# Side-chain swaps in a minibinder against a universal stress protein

The starting design is a 94-residue minibinder that sets a short strand, flanked by helices, against a nucleotide-binding universal stress protein of the UspA family from Burkholderiaceae. All structures and binding effects described here are computed estimates, not measurements.

Target: MYEKIELAYDGSETSKQALTEALKIALLCGAQLRIAYVLDVVSPMSVGMDLTYMPAEVIDAYREDALAMLEAAGSEAKTAGVRCETRLLEVQDMSDGVAQCLEREASSYGAQLVVLGTHGRRGVKRALLGSVAEQFVRIAQCPVLLVRV

Starting design: SRRRRLAELARRAQRSILEEVRAGNLFFLTPEQQRRNPPAREASSLPARLAAVARIFGFPPGEVVRALREEDPELAEEVEREFRARGVDPYEVQ

Modelled complex:
Amino acid sequence: MYEKIELAYDGSETSKQALTEALKIALLCGAQLRIAYVLDVVSPMSVGMDLTYMPAEVIDAYREDALAMLEAAGSEAKTAGVRCETRLLEVQDMSDGVAQCLEREASSYGAQLVVLGTHGRRGVKRALLGSVAEQFVRIAQCPVLLVRV
Amino acid sequence: SRRRRLAELARRAQRSILEEVRAGNLFFLTPEQQRRNPPAREASSLPARLAAVARIFGFPPGEVVRALREEDPELAEEVEREFRARGVDPYEVQ
Repeated sequence: MYEKIELAYDGSETSKQALTEALKIALLCGAQLRIAYVLDVVSPMSVGMDLTYMPAEVIDAYREDALAMLEAAGSEAKTAGVRCETRLLEVQDMSDGVAQCLEREASSYGAQLVVLGTHGRRGVKRALLGSVAEQFVRIAQCPVLLVRV
Repeated sequence: SRRRRLAELARRAQRSILEEVRAGNLFFLTPEQQRRNPPAREASSLPARLAAVARIFGFPPGEVVRALREEDPELAEEVEREFRARGVDPYEVQ
């Protein structure tokens, strides 16, 4: 049975379903849940623009949106009776990535299971997995539960 | 009672998880399976995935087979074979 479960969350339909499944498993196992959101304003692909000149106000707006999503997800977990914590993670530099951030958080938390959706907010429908999920599965140090819509 | 309420919640969660596995919406990957390319969900049969999920989360094998038999008797037989292949008799009393 798992005691520490981590959920990768980005507010997408797939990650909302992943939250639903993570809550079921946390209840079955009597586990706590950590809900992690990775903010990546460093990668040009993440925002479709040159990050060199992004104003601080725009970056702050992205953080506020992420915190609001985490708060809503955390409230849902509390309503379901699952002990939970939320974490906003940030990509550190151009040599870092979303999957690497998730893996560091999972290892630091001591996660025994990581739950994530097969696609994120910008997922490509024809692909079997979104790029983040594919990368994370390859580097994860514990079992992974993939959730598809 | 509180004990009865917890048991009912657990049964509902078990059925829900099994339904999502049958629908192809849940894939549990071990570290060994994670190293494959593509992900192992295509390499594992549905009966094998159902048996594995039941074992990992502690679903009673007999209850899993019984629940499946009503809707898909052929799938239920295949899951029985997967339990037996793993050394589990789904009808044996624990």

Binder residues 25, 27 and 29 form backbone hydrogen bonds along the target's last strand and tail, at Arg148, Leu146 and Val144. The binder's first helix lies against a target helix bearing Lys24, Ile25 and Leu28, while binder Phe28, Phe57 and Phe59 cover a hydrophobic patch running from target Tyr2 to Leu28.

Each step makes one swap in the template, the best binder so far.

## Step 1: p.Glu42Phe

Glu42, in the binder's third helix, only grazes target Leu128. Under p.Glu42Phe, predicted affinity rises, and this variant becomes the template.

The new ring rests on target Leu128, and binder Phe57 gains contact with target Leu113. A hydrophobic ring probably suits this leucine-bearing loop better than a carboxylate does.

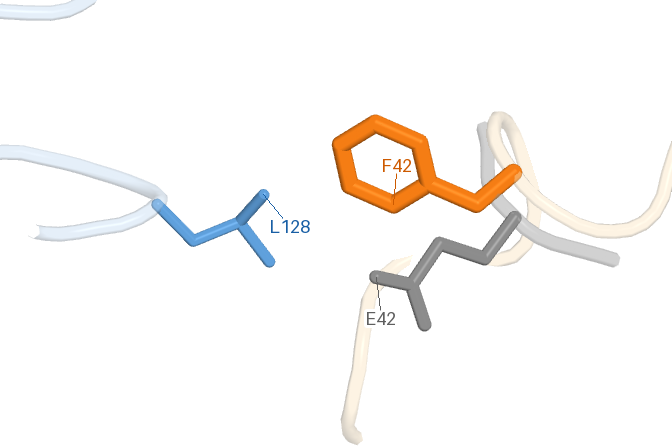
The p.Glu42Phe swap beside target Leu128, with the old side chain gray, the new one orange and the target blue. The close-ups each come from a single predicted structure, whose polar contacts are dashed; the text follows the consensus of the predictions, so the two can differ.

## Step 2: p.Ser16Tyr

Ser16, in the binder's first helix, touches and hydrogen-bonds to target Lys24. With p.Ser16Tyr, the binder is expected to bind less tightly, so serine stays.

Tyrosine lies against target Lys24 and Leu28 but hydrogen-bonds to Glu21 instead. Binder Ala13 and Ile17 both lose target Lys24, suggesting that the bulky ring disturbs how the helices meet.

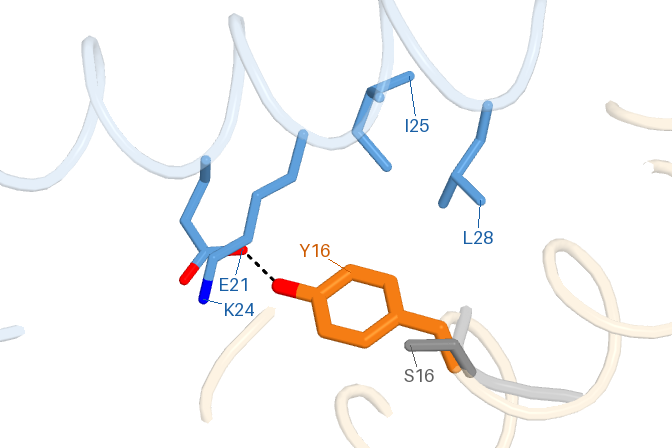
The p.Ser16Tyr swap near target Glu21, Lys24, Ile25 and Leu28, with the old binder overlaid on the new pose.

## Step 3: p.Leu26Ile

Leu26, on the binder's strand, contacts target Glu21, Leu145 and Val147. Once p.Leu26Ile is introduced, the modelled interaction persists essentially unaltered, and the template keeps leucine.

Isoleucine reaches the same partners, so this site seems to accept either branching pattern.

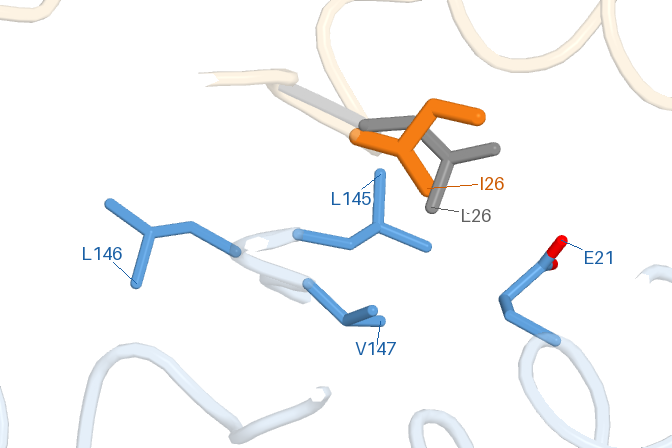
The p.Leu26Ile swap among target Glu21, Leu145, Leu146 and Val147.

## Step 4: p.Ala13Val

Ala13, in the binder's first helix, sits against target Lys24 and Leu28. Under p.Ala13Val, computed affinity climbs sharply, and Val13 joins Phe42 in the template.

Valine keeps both partners, and its extra methyl groups probably fill the space between the helices better. Binder Gln14 now reaches target Leu28. Farther away, binder Arg41 gains a salt bridge to target Glu134 and contact with target Val137, which binder Leu29 releases. Some of the benefit may therefore come from adjustments across the interface.

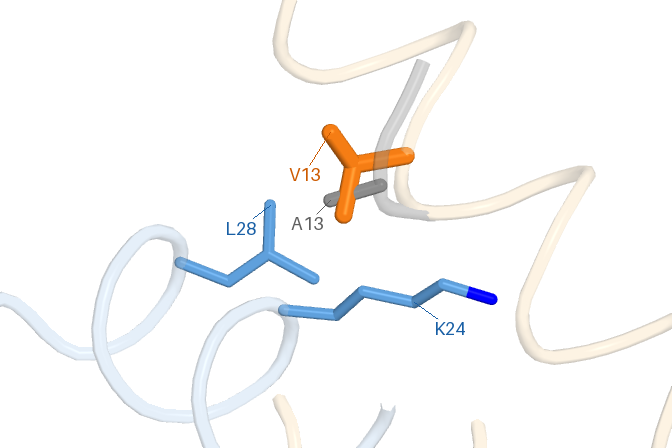
The p.Ala13Val swap beside target Lys24 and Leu28.

## Step 5: p.Phe57Leu

Phe57, in the binder's fourth helix, nestles among target Tyr2, Ile25 and Leu113. With p.Phe57Leu, the binder is expected to bind much less tightly, and the swap is dropped.

Leucine retains target Tyr2 and Ile25 but misses Leu113, and neighbouring contacts rearrange. The broad aromatic ring likely fits this patch better than a branched chain.

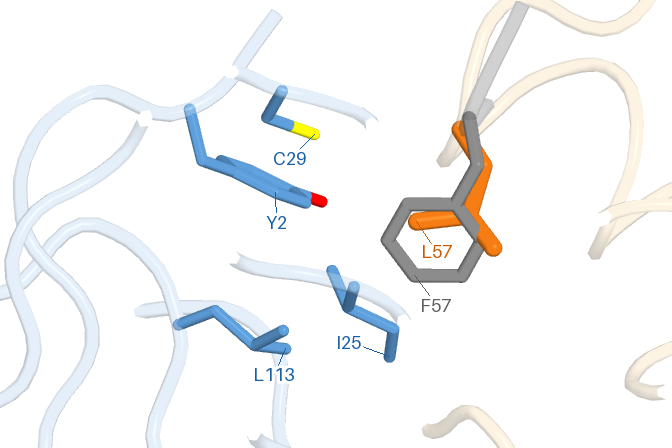
The p.Phe57Leu swap among target Tyr2, Ile25, Cys29 and Leu113.

## Step 6: p.Ser16Glu

Binder Ser16 offers target Lys24 a hydrogen bond and close packing. Once p.Ser16Glu is introduced, the predicted interaction weakens greatly, so the template stands.

Glutamate forms a salt bridge with that lysine but no longer packs against it. An ion pair must repay the cost of shedding water, and here it may be a poor trade for serine's compact fit.

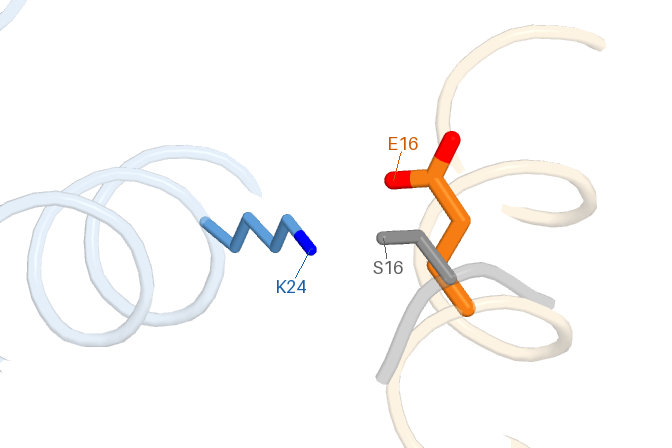
The p.Ser16Glu swap beside target Lys24.

## Step 7: p.Phe27Arg

Phe27, on the binder's strand, pairs backbone to backbone with target Leu146. Under p.Phe27Arg, predicted affinity falls steeply, and phenylalanine is retained.

The variant cannot be placed reliably on the target, so contacts offer no explanation. A charged side chain may be unwelcome near the target's leucines and Arg148.

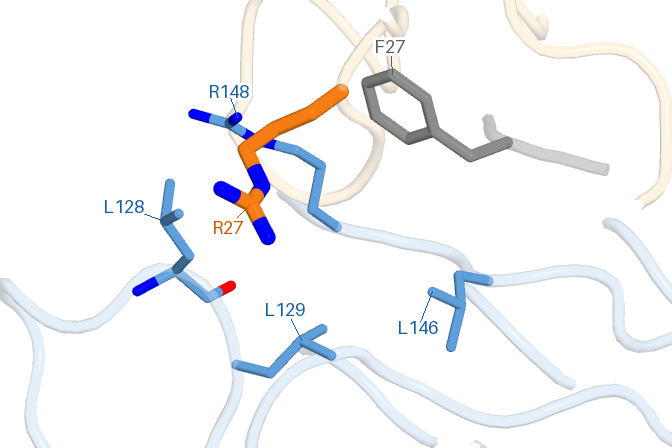
The p.Phe27Arg variant overlaid on the template's pose, near target Leu128, Leu129, Leu146 and Arg148.

## Step 8: p.Leu29Tyr

Leu29, also on the binder's strand, touches target Leu146 and shares a backbone hydrogen bond with target Val144. With p.Leu29Tyr, much looser binding is expected, and leucine stays.

Tyrosine keeps those contacts and adds target Val137, but binder Gln14 and Ile17 lose their hold on the target helix. Accommodating the larger ring apparently costs packing elsewhere.

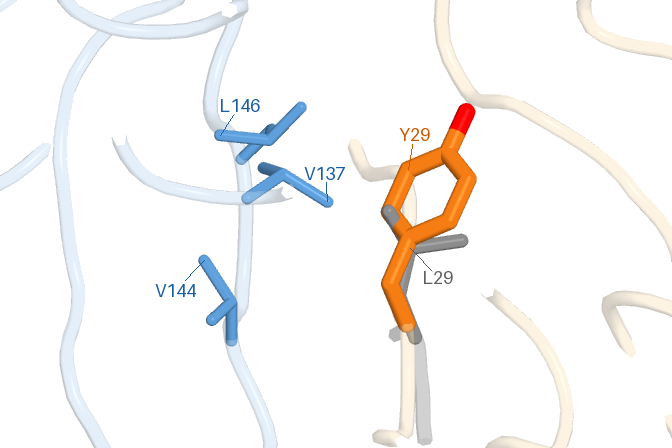
The p.Leu29Tyr swap among target Val137, Val144 and Leu146.

## Step 9: p.Phe57Ile

Binder Phe57 spans target Tyr2, Ile25 and Leu113. Once p.Phe57Ile is introduced, the computed interaction weakens, and the swap is set aside.

Isoleucine reaches only target Tyr2, and binder Phe28 loses target Leu113. Like leucine, it seems unable to cover the area that the ring does.

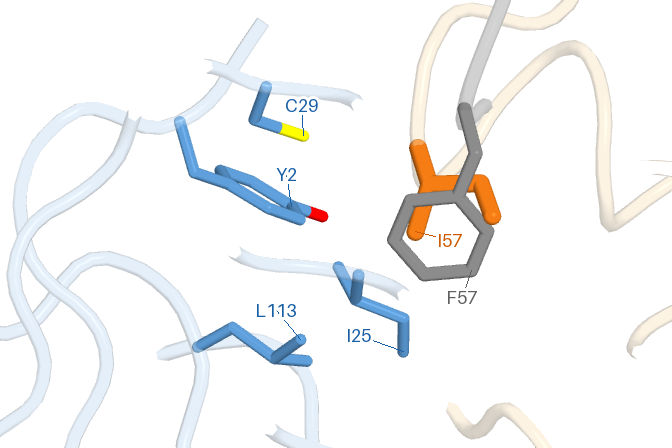
The p.Phe57Ile swap near target Tyr2, Ile25, Cys29 and Leu113.

## Step 10: p.Phe59Met

Phe59, in a binder loop, leans on target Leu28. Under p.Phe59Met, modelled affinity drops sharply, leaving the template unchanged.

Methionine merely brushes that leucine, and binder Phe42 loses contact with target Leu129. A flexible chain, though hydrophobic, probably makes a poorer packing surface than a rigid ring.

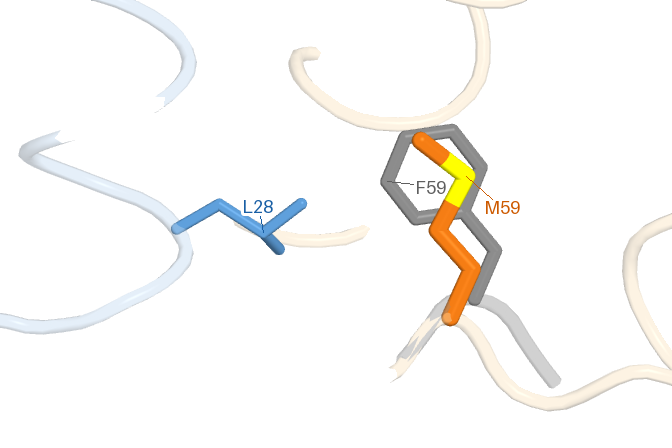
The p.Phe59Met swap beside target Leu28.

## Step 11: p.Ile17Phe

Ile17, in the binder's first helix, fits against target Lys24 and Ile25. With p.Ile17Phe, the binder is expected to bind far less tightly, so isoleucine remains.

No dependable arrangement of the complex emerges. One possibility is that the ring is too large for the gap between the helices.

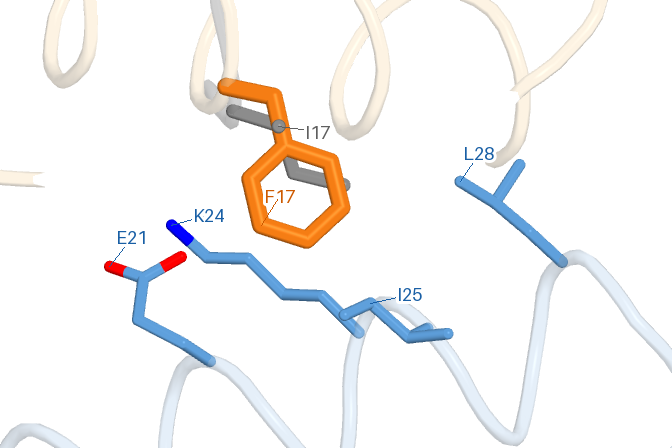
The p.Ile17Phe swap near target Glu21, Lys24, Ile25 and Leu28.

## Step 12: p.Arg41Lys

Arg41, in the binder's third helix, forms a salt bridge with target Glu134 and touches Val137, close to the target's like-charged Arg138. Once p.Arg41Lys is introduced, the predicted interaction weakens greatly, and arginine is kept.

Lysine finds no lasting partner on the target. Positive charge alone appears insufficient, and arginine's reach and flat guanidinium group probably matter.

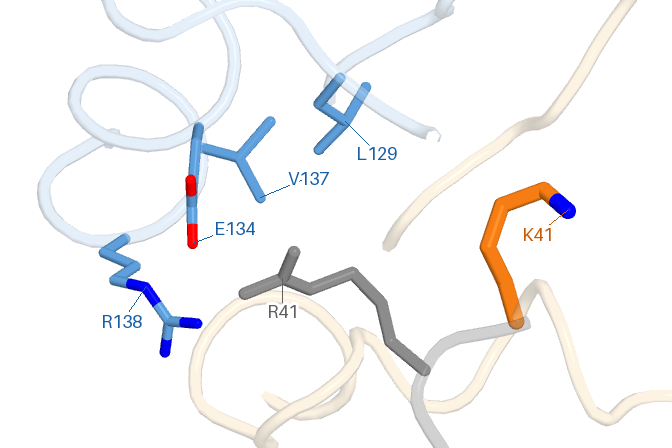
The p.Arg41Lys swap near target Leu129, Glu134, Val137 and Arg138.

## Step 13: p.Phe59Asp

The binder's loop residue Phe59 covers target Leu28. Under p.Phe59Asp, computed affinity plunges, and the swap is discarded.

The binder's placement is too uncertain for contacts to be read. Short, charged aspartate presumably cannot replace a ring against leucine.

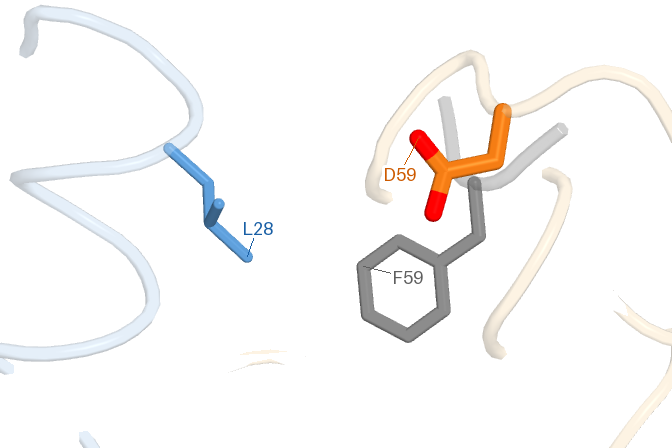
The p.Phe59Asp variant overlaid on the template's pose, beside target Leu28.

## Step 14: p.Phe57Gly

The ring of binder Phe57 contacts target Tyr2, Ile25 and Leu113. With p.Phe57Gly, the binder is expected to bind less tightly, and the template stands.

Glycine scarcely reaches target Tyr2, while binder Ile56 gains a backbone hydrogen bond to that residue and contact with target Pro143. Lost ring packing is again the likely cost, although the contacts do not clearly explain why glycine is penalized less than leucine.

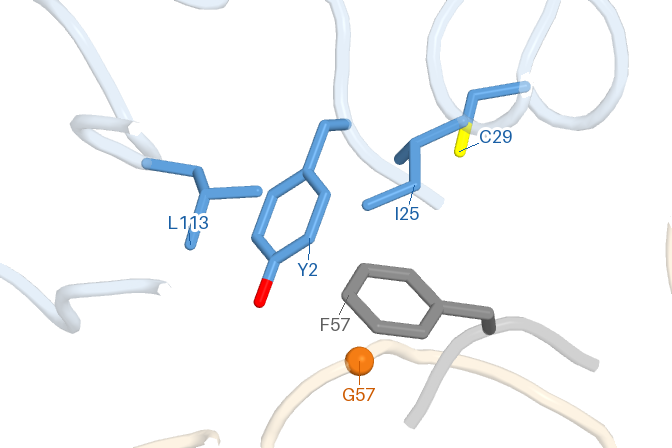
The p.Phe57Gly swap near target Tyr2, Ile25, Cys29 and Leu113.

## Step 15: p.Arg41Asp

Binder Arg41 pairs with target Glu134 and rests on Val137, near Arg138. Once p.Arg41Asp is introduced, the modelled interaction weakens, so arginine stays.

Aspartate, like lysine, makes no stable target contact, and both probably suffer from losing the salt bridge and packing. Why reversing the charge costs less than conserving it is not evident from the contacts.

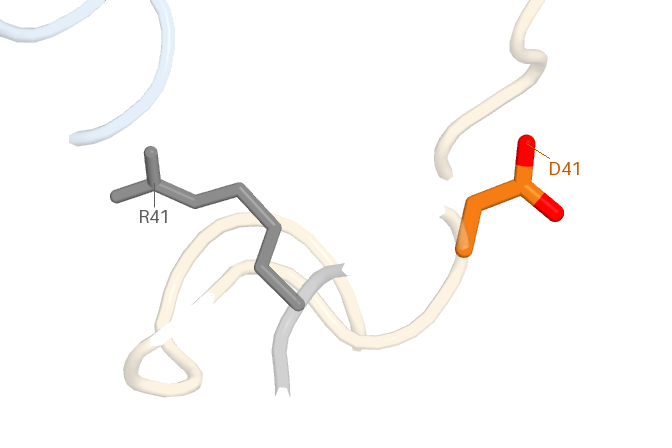
The p.Arg41Asp swap, with the old binder overlaid on the new pose and no target residue near enough to draw.

## Step 16: p.Ser16Tyr

Binder Ser16 still touches and hydrogen-bonds to target Lys24, and tyrosine is now tried alongside binder Val13. Under p.Ser16Tyr, predicted affinity falls steeply, and serine is retained.

This time no trustworthy pose results. With valine a helical turn away, there may be even less room for a ring than in step 2.

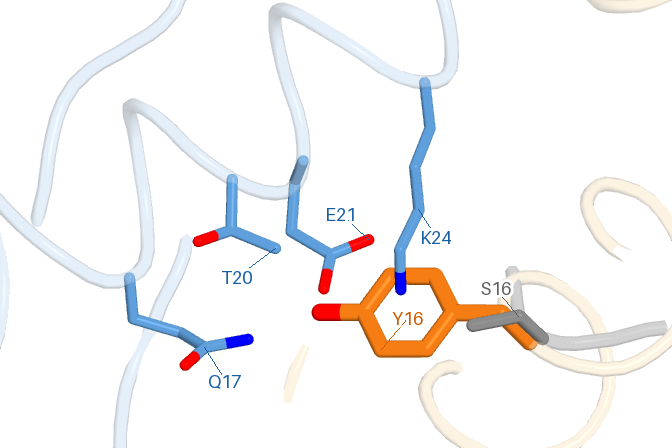
The p.Ser16Tyr variant overlaid on the template's pose, near target Gln17, Thr20, Glu21 and Lys24.

## Step 17: p.Ile17Asp

Binder Ile17 lies against Lys24 and Ile25 of the target helix. With p.Ile17Asp, far weaker binding is expected, and the swap is not kept.

The complex cannot be modelled with confidence. Aspartate would plausibly bury a charge beside target Ile25. Together with step 11, this suggests that both size and hydrophobicity matter here.

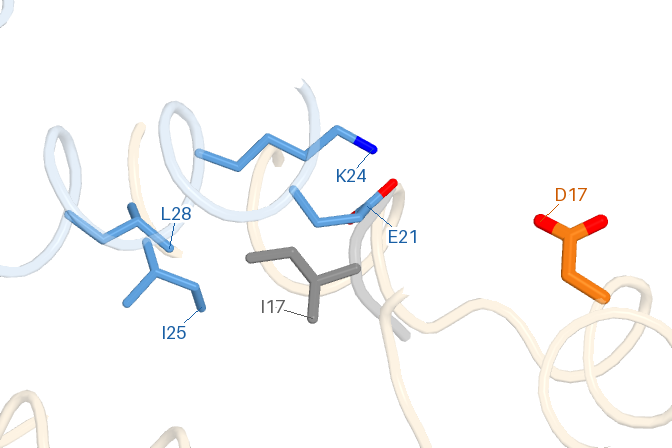
The p.Ile17Asp variant overlaid on the template's pose, near target Glu21, Lys24, Ile25 and Leu28.

## The final design

The best design carries p.Ala13Val/p.Glu42Phe. It is predicted to bind far better than the start, and its interface is modelled with confidence.

Final design: SRRRRLAELARRVQRSILEEVRAGNLFFLTPEQQRRNPPARFASSLPARLAAVARIFGFPPGEVVRALREEDPELAEEVEREFRARGVDPYEVQ

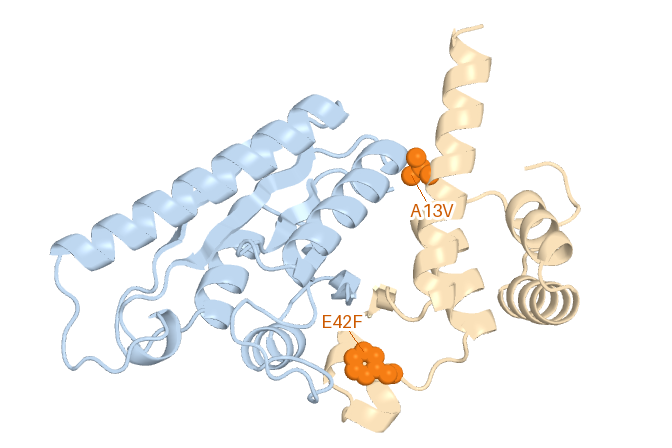
The final complex, with the target pale blue, the binder pale orange and the p.Ala13Val/p.Glu42Phe side chains as orange spheres.

## What this target wants from a binder

The predictions favor a binder strand paired with target residues 144 to 148, with leucine or isoleucine at binder position 26, phenylalanine at 27 and leucine at 29. Against the target's Lys24 to Leu28 helix, they favor compact binder residues: hydrophobic Val13 and Ile17, and small, polar Ser16.

Aromatic rings are preferred at binder positions 57 and 59, covering the target's hydrophobic patch alongside binder Phe28, and at 42, by the target's Leu128 and Leu129 loop. Binder position 41 does best with arginine, which reaches target Glu134.

On the binder, the predictions argue against large rings at 16, 17 and 29, the charges tried at 16, 17, 27 and 59, and seemingly conservative replacements for Arg41, Phe57 or Phe59.